User: The target is a DUF2147 domain-containing protein from Phenylobacterium.

Target sequence: MGPLILAAGLALTLQGISAPDYEGIARDSLGAWSFTSGKIEGKGSVKTTSVGTLFDTPTPFNGNPTPVAWATHTVVFDCQAKTATFLSGANYAVGGALINAAQPAPAAPWTDYTSGFRAVAAEVCAMPQP

Starting nanobody, numbered sequentially along its chain: DVQLVESGGGLVQAGGSLGLSCAASGTTISIYRVGWYRQAPGKQREMVATSSIDGSTKYADSAKGRFTISRDNAKNTVYLQMNSLKPEDTAVYYCNYIFLGAEPPFKEYWGQGTQVTVSS

Co-folded model of the target and the binder:
Amino acid sequence: MGPLILAAGLALTLQGISAPDYEGIARDSLGAWSFTSGKIEGKGSVKTTSVGTLFDTPTPFNGNPTPVAWATHTVVFDCQAKTATFLSGANYAVGGALINAAQPAPAAPWTDYTSGFRAVAAEVCAMPQP
Amino acid sequence: DVQLVESGGGLVQAGGSLGLSCAASGTTISIYRVGWYRQAPGKQREMVATSSIDGSTKYADSAKGRFTISRDNAKNTVYLQMNSLKPEDTAVYYCNYIFLGAEPPFKEYWGQGTQVTVSS
Repeated sequence: MGPLILAAGLALTLQGISAPDYEGIARDSLGAWSFTSGKIEGKGSVKTTSVGTLFDTPTPFNGNPTPVAWATHTVVFDCQAKTATFLSGANYAVGGALINAAQPAPAAPWTDYTSGFRAVAAEVCAMPQP
Repeated sequence: DVQLVESGGGLVQAGGSLGLSCAASGTTISIYRVGWYRQAPGKQREMVATSSIDGSTKYADSAKGRFTISRDNAKNTVYLQMNSLKPEDTAVYYCNYIFLGAEPPFKEYWGQGTQVTVSS
């Protein structure tokens, strides 16, 4: 039990959100970070999976008056270049109601993002290919 | 492109006050979650205070009642007013901005840090 990562589903249940496929692996100043560890796709050094952020305090985003409790993004990780491309995403309120879709973003280095995201990137890229 | 410059650190006697500033360039702070963190020698960096886009604030227990975070969007600057300083407040203080704009989120910027030393 020591270093085992708790499933994000348990942490998300405390905020009334059901996301059982997400495995929580890190925390930073925004909250808890997770990814769909059973649903990693890709070839070679390029891997795609969904990343989730459970905010410790539900947080408003620019142009979004309803605070976000849970945010997900489908992310393409280039494990050699250490870049990430955000393809799609969704923002959810406390209780799990969908607020809106998140915008995609072009490739950027992992170092542009918070420590929680960087931990997910490292973990995704350490996992073996199927 | 985005630059953060802290100022206001220095040496102060216990019980005294100090005001820190973090001026941003290359962006506007109105679309960021902003915060102050500190790192004492041999310790991990810890949150001191944060301010969300909507103006709500959060403080570490060690800072409540003594420290105040504020922002001035017109001056593009974040402040930390520190009162009733104690020797255990001695640390390098960093400002932190996390982008919460339209693009996928959580780009993070740190200042270079400013030293605060509280003598007994």

All structures and outcomes here are computed, not measured.

The first trial is F106L, in the binder's CDR3. F106 lies against target L30, F55 and F61 and shares a backbone hydrogen bond with target T114. What does leucine do?

Model: It is predicted to weaken binding greatly, and the variant has no reliable placement on the target. Leucine is still hydrophobic, so the size or flat shape of the aromatic ring probably matters.

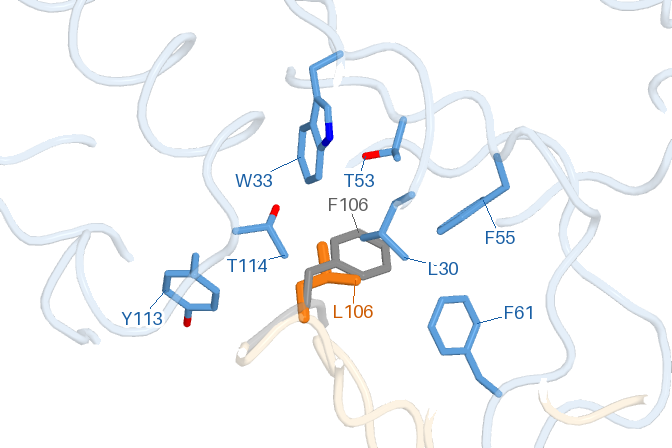
F106L near target L30, F55, F61 and T114, with the old side chain gray, the new one orange and target residues blue. Only one of the repeated predictions is pictured each time, with dashes for its possible hydrogen bonds; a bond that most other predictions lack is treated as absent in the text.

User: What about P104Y, P105V and F106T together? Besides the ring contacts of F106, binder P104 rests on target H73, and binder P105 grazes target F86 and Y113.

Model: The calculation strongly disfavors the combination and settles on no bound arrangement. Trading the ring for a small, polar threonine is a likely cause, though the proline edits may contribute.

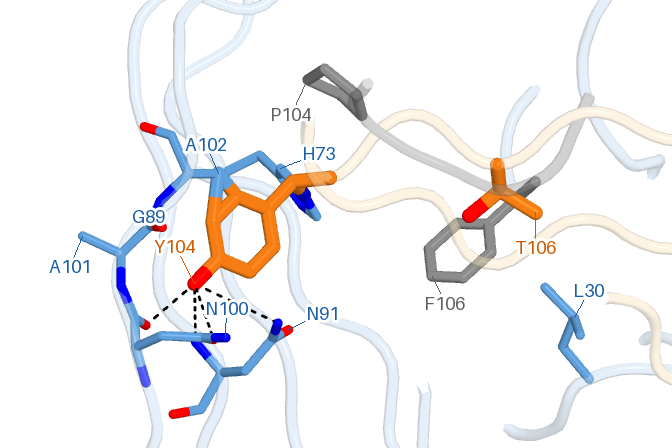
P104Y and F106T, with target residues including L30 and H73.

User: And P104V alone, replacing the proline that meets target H73?

Model: It outperforms the starting design in silico and becomes the parent sequence. The valine has no lasting contact with the target, but binder F106 now also reaches target H73 and F86. Removing a rigid proline may let the loop seat that ring more fully.

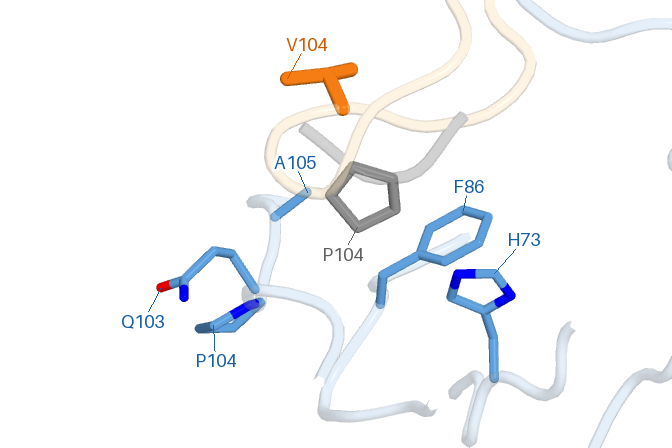
P104V in the binder, with target H73, F86 and Q103.

User: Next is L100T, also in CDR3. The leucine touches target L30 and F61, and its backbone hydrogen-bonds to that of target N62.

Model: This edit is predicted to impair binding severely, leaving no trustworthy contacts to describe. Threonine is shorter and more polar, and probably cannot cover the hydrophobic surface of those target side chains.

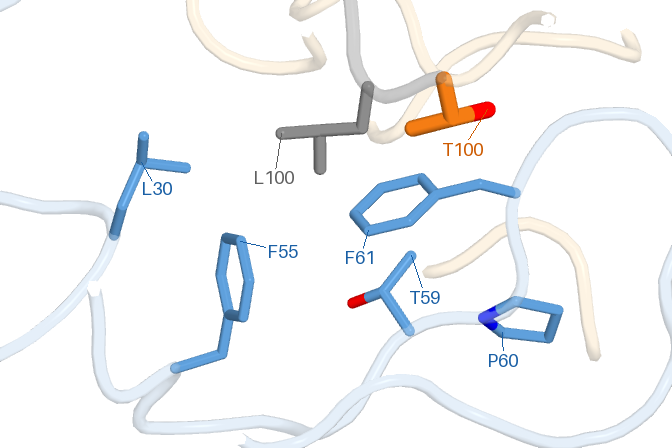
L100T beside target L30, F55 and F61.

User: How does D54G fare? This CDR2 aspartate leans on target P60.

Model: Predicted binding is about the same, so the parent sequence stays. Glycine only brushes target P60, which suggests that the aspartate's contact adds little.

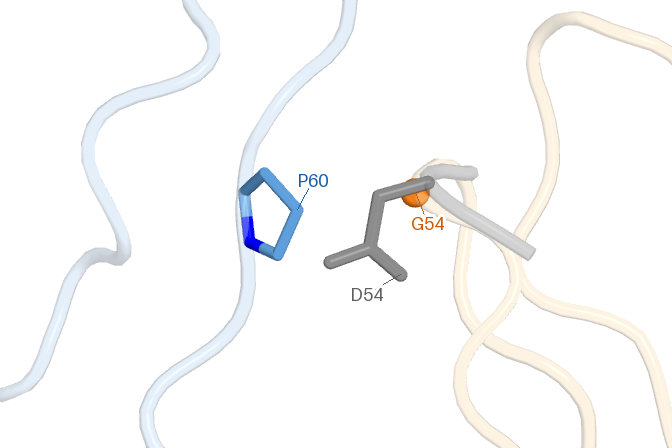
D54G beside target P60.

User: Binder E108 has a backbone hydrogen bond with target D112, sits against T114 and forms a salt bridge with R118. What happens with E108N?

Model: It underperforms by a wide margin in silico, and its position on the target is uncertain. Asparagine is shorter and neutral, so losing the charge pairing with target R118 is a plausible reason.

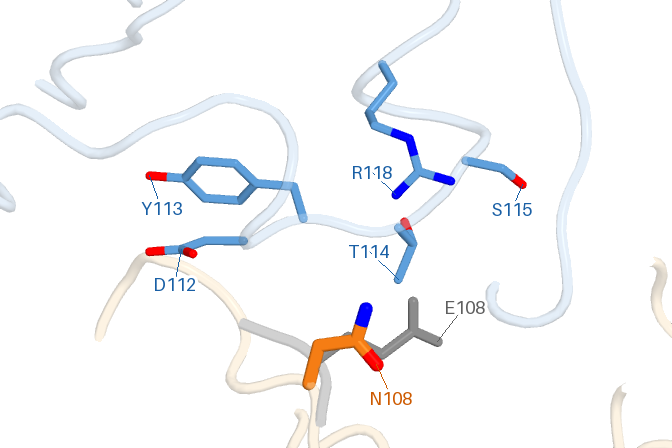
E108N with target D112, T114 and R118.

User: What about E103Q, at a binder glutamate that only skims target Q103?

Model: The calculation shows no real preference, and the edit is not kept. The glutamine lightly touches target Q103 and P104, while binder R33 gains contact with target L30. Unlike binder E108, this glutamate has no salt bridge to the target, which may be why its charge is dispensable.

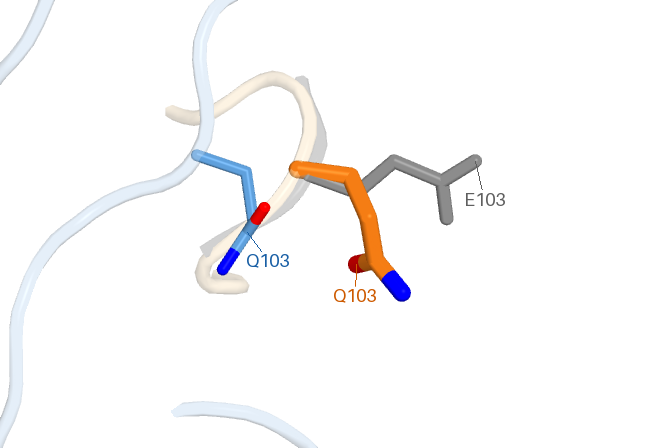
E103Q in the binder, next to target Q103.

User: Now A102H, F106A and K107M. Binder A102 has a backbone hydrogen bond with target Q103. F106 has one with target T114 and nestles among L30, W33, F55, H73 and F86. Binder K107 lies along target D112 and Y113, forming a salt bridge with D112.

Model: Together they are predicted to weaken binding sharply, and no convincing complex emerges. The edits remove both the ring and a charged partner, and either loss could be costly. The histidine's part cannot be separated out.

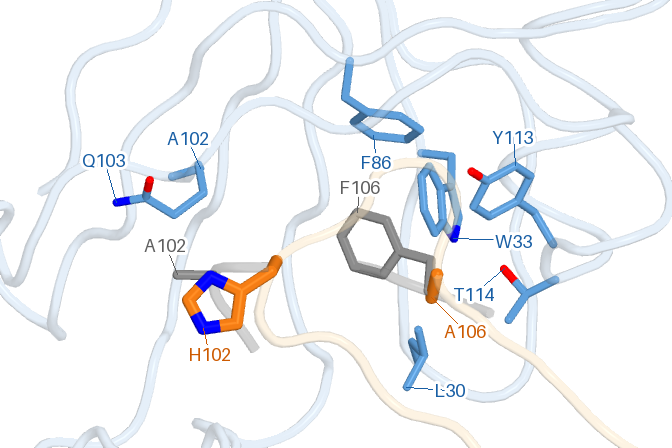
F106A and A102H laid onto the parent sequence's pose, near target L30, W33, F86 and Q103.

User: What of D54E, L100R and G101N? Binder D54 meets target P60, L100 contacts target L30, F61 and N62, and G101 just reaches target F61 and N62.

Model: This set is heavily disfavored by the calculation, with no dependable binding geometry. Arginine would bring a charge onto a hydrophobic patch, a likely problem, although the other edits may share the blame.

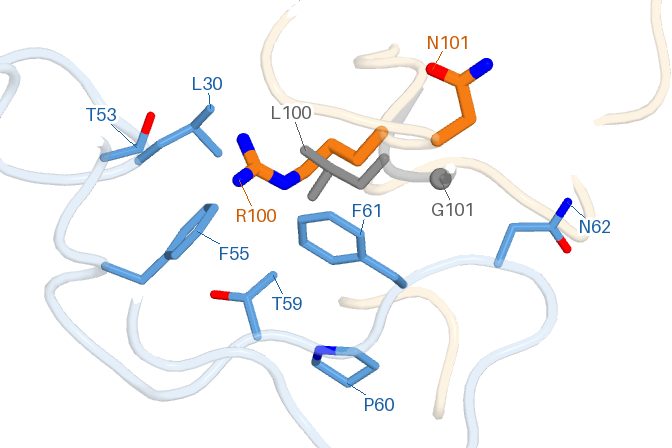
L100R and G101N overlaid on the parent sequence's pose, with target L30, F61 and N62.

User: Take I98R, L100N and P105I. Binder I98 touches target L30 and T114, L100 covers target L30 and F61, and P105 now rests on target H73 and F86.

Model: The variant falls far below the parent sequence in silico and cannot be placed with confidence. Two hydrophobic neighbors of target L30 turn charged or polar, which probably spoils the packing. Replacing the proline could also reshape the loop.

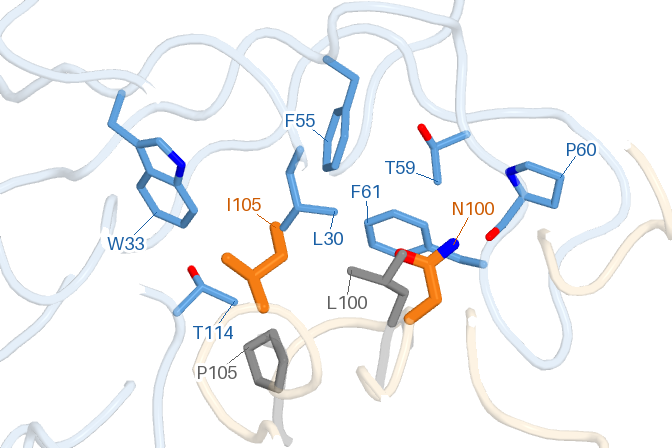
P105I and L100N superimposed on the parent sequence's pose, near target L30, W33, F55 and F61.

User: And I53F, L100Y and G101M? Binder I53, in CDR2, lies against target P60, F61 and N62. L100 meets target L30, F61 and N62, and G101 grazes the latter two.

Model: A large loss of binding is predicted, and the new contacts are unresolved. All three residues grow, so crowding around target F61 and N62 is plausible, but no single edit can be blamed.

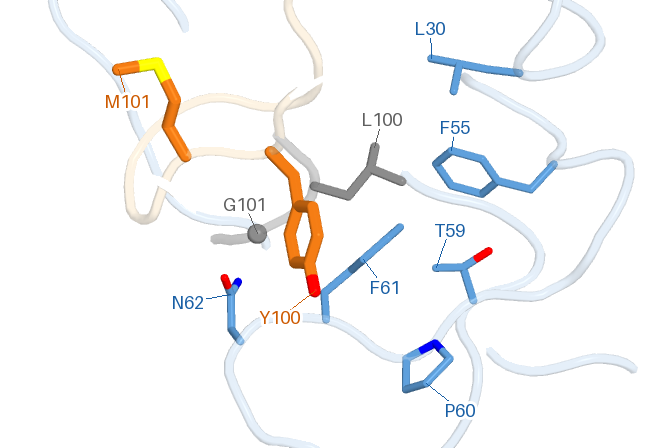
L100Y and G101M with target L30, F61 and N62.

User: How about I31V, D54G and V104Y? Binder I31, in CDR1, touches target N62, D54 touches target P60, and V104 has no consistent partner.

Model: The trio is predicted to strengthen binding and is carried forward as the parent sequence. Binder Y104 rests against target P106, V31 and G54 make no stable target contact, and binder P105 loses target H73. Aromatic rings often pack well against proline, so the tyrosine may help. D54G alone was neutral, but neither of the other edits is isolated, so the credit stays with the group.

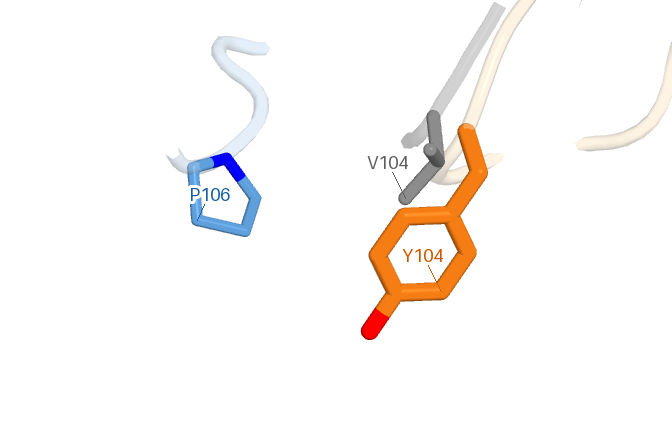
V104Y beside target P106.

User: Next come R33L, L100I and K107T. Binder R33 hydrogen-bonds to target S29 and touches L30. L100 still meets target L30, F61 and N62, and K107 pairs with target D112 while touching Y113.

Model: They underperform the new parent sequence badly in silico, without a credible bound structure. Leucine cannot supply the arginine's side-chain hydrogen bond, threonine cannot form the salt bridge, and isoleucine branches differently from leucine. Any of these could matter.

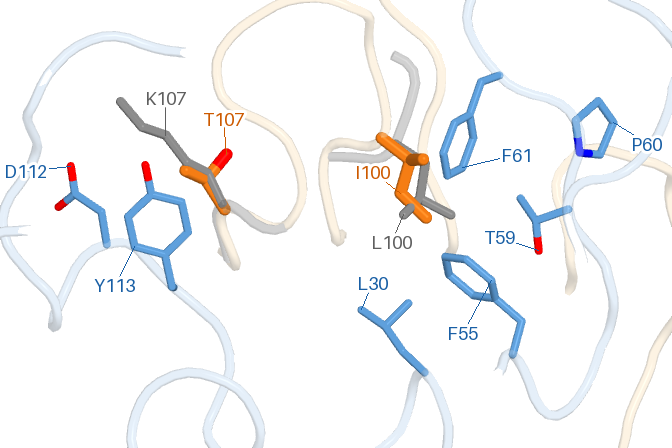
L100I and K107T with target L30, F61, D112 and Y113.

User: What do I53V, I98N and L100V do? Binder I53 now contacts only target P60, I98 sits on target L30 and T114, and L100 on target L30 and F61.

Model: They are predicted to impair binding greatly, and where the binder would sit is unclear. Shortening two hydrophobic side chains and making another polar probably leaves the patch around target L30 poorly covered.

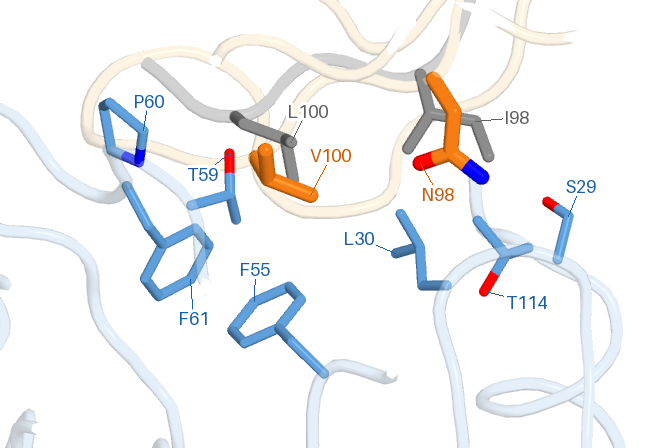
L100V and I98N laid onto the parent sequence's pose, with target L30, F61 and T114.

User: Consider F106M alone. The ring is now surrounded by target L30, W33, T53, F55, F61, H73 and F86, with the backbone bonded to target T114.

Model: Methionine is strongly disfavored by the calculation, which yields no reliable complex. As with leucine, hydrophobicity seems insufficient. This largely aromatic pocket appears to need a broad, rigid ring.

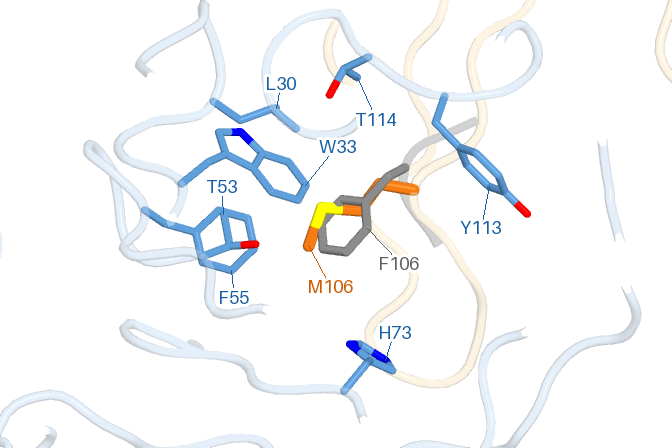
F106M among target L30, W33, T53, F55 and H73.

User: And G101T? The binder's glycine makes only glancing contact with target N62 and G63.

Model: Predicted binding is much weaker. Yet binder T101 and V31 both settle against target N62, I53 reaches target F61, and A102 gains a backbone hydrogen bond with target Q103, while binder P105 loses target F61. These contacts do not explain the result. Perhaps the loop needs a backbone shape that glycine adopts more easily.

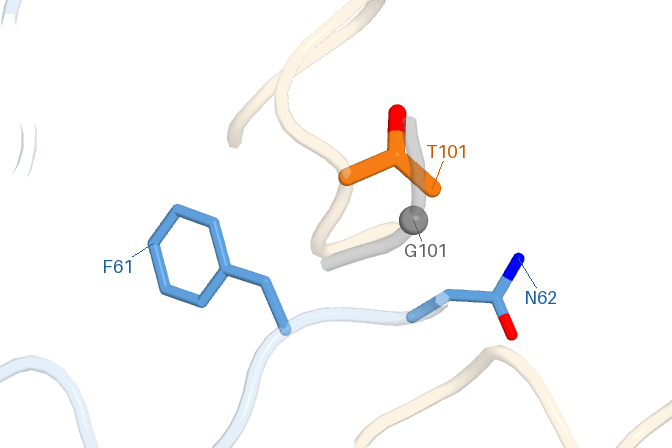
G101T next to target F61 and N62.

User: What about R33V, K58N and A102S? Binder R33 bonds to target S29 and touches L30, K58 skims target D56 and T57, and A102 skims target N62, G63 and Q103.

Model: In silico, this variant greatly underperforms. Binder V33 keeps target L30 but lacks the bond to S29, N58 grazes target T57, and S102 gains a backbone hydrogen bond to target N62. Elsewhere, binder I53 picks up target T59, but L100 loses its backbone bond with target N62, P105 loses target F61, and F106 loses target T53. The missing S29 bond and a shifted CDR3 may both contribute.

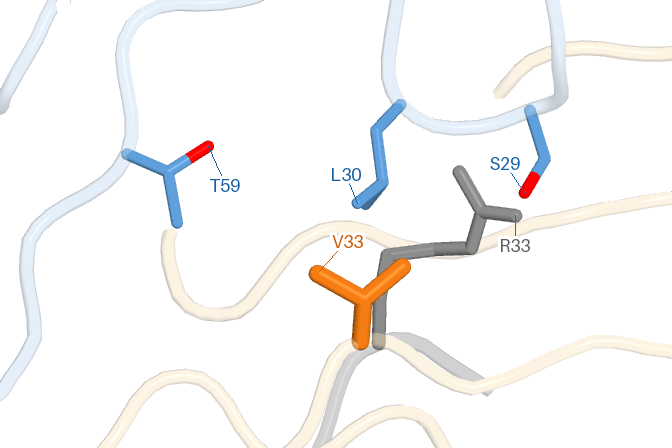
R33V with target S29, L30 and T59.

User: How does I53W turn out, at the binder isoleucine resting on target P60?

Model: It is predicted to weaken binding severely, with no well-defined placement. Tryptophan may be too bulky beside this target loop, which would also fit the earlier combination containing I53F.

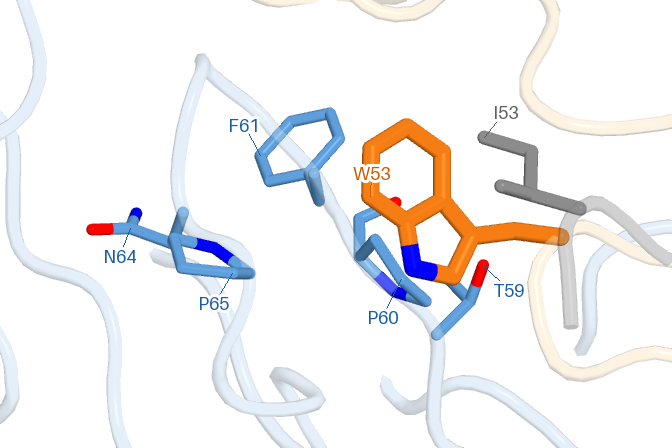
I53W overlaid on the parent sequence's pose, near target T59, P60 and F61.

User: Which design is best overall, and what does this target want from a binder?

Model: The best comes from P104V followed by I31V, D54G and V104Y, so its net edits are I31V, D54G and P104Y. It far outperforms the starting design in silico, with moderate confidence in its predicted interface.

Final sequence: DVQLVESGGGLVQAGGSLGLSCAASGTTISVYRVGWYRQAPGKQREMVATSSIGGSTKYADSAKGRFTISRDNAKNTVYLQMNSLKPEDTAVYYCNYIFLGAEYPFKEYWGQGTQVTVSS

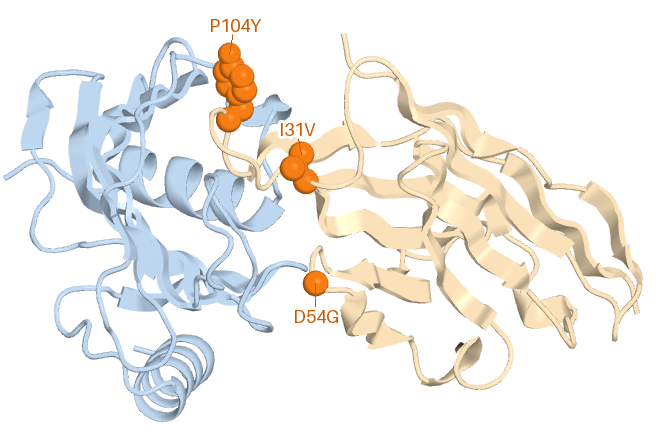
The whole final complex, with the target pale blue, the binder pale orange and side chains that differ from the start as orange spheres.

The predictions favor an interface carried mainly by CDR3. At its center is binder F106, whose ring fills the pocket lined by target L30, W33, F55, F61, H73 and F86. Beside it, they favor leucine at binder position 100, covering target L30 and F61, and glutamate at 108, pairing with target R118.

Hydrophobic I98, K107 opposite target D112, and R33 bonded to target S29 also look worth keeping in the binder, though they are edited only in combinations. Binder positions 54 and 103 tolerate the single edits tried, and 104 offers room for gain, with valine preferred to proline and tyrosine present in the best design.

The predictions argue against non-aromatic replacements at binder position 106, a small polar residue at 100, a shorter neutral one at 108, threonine in place of glycine at 101, and a bulky ring at 53.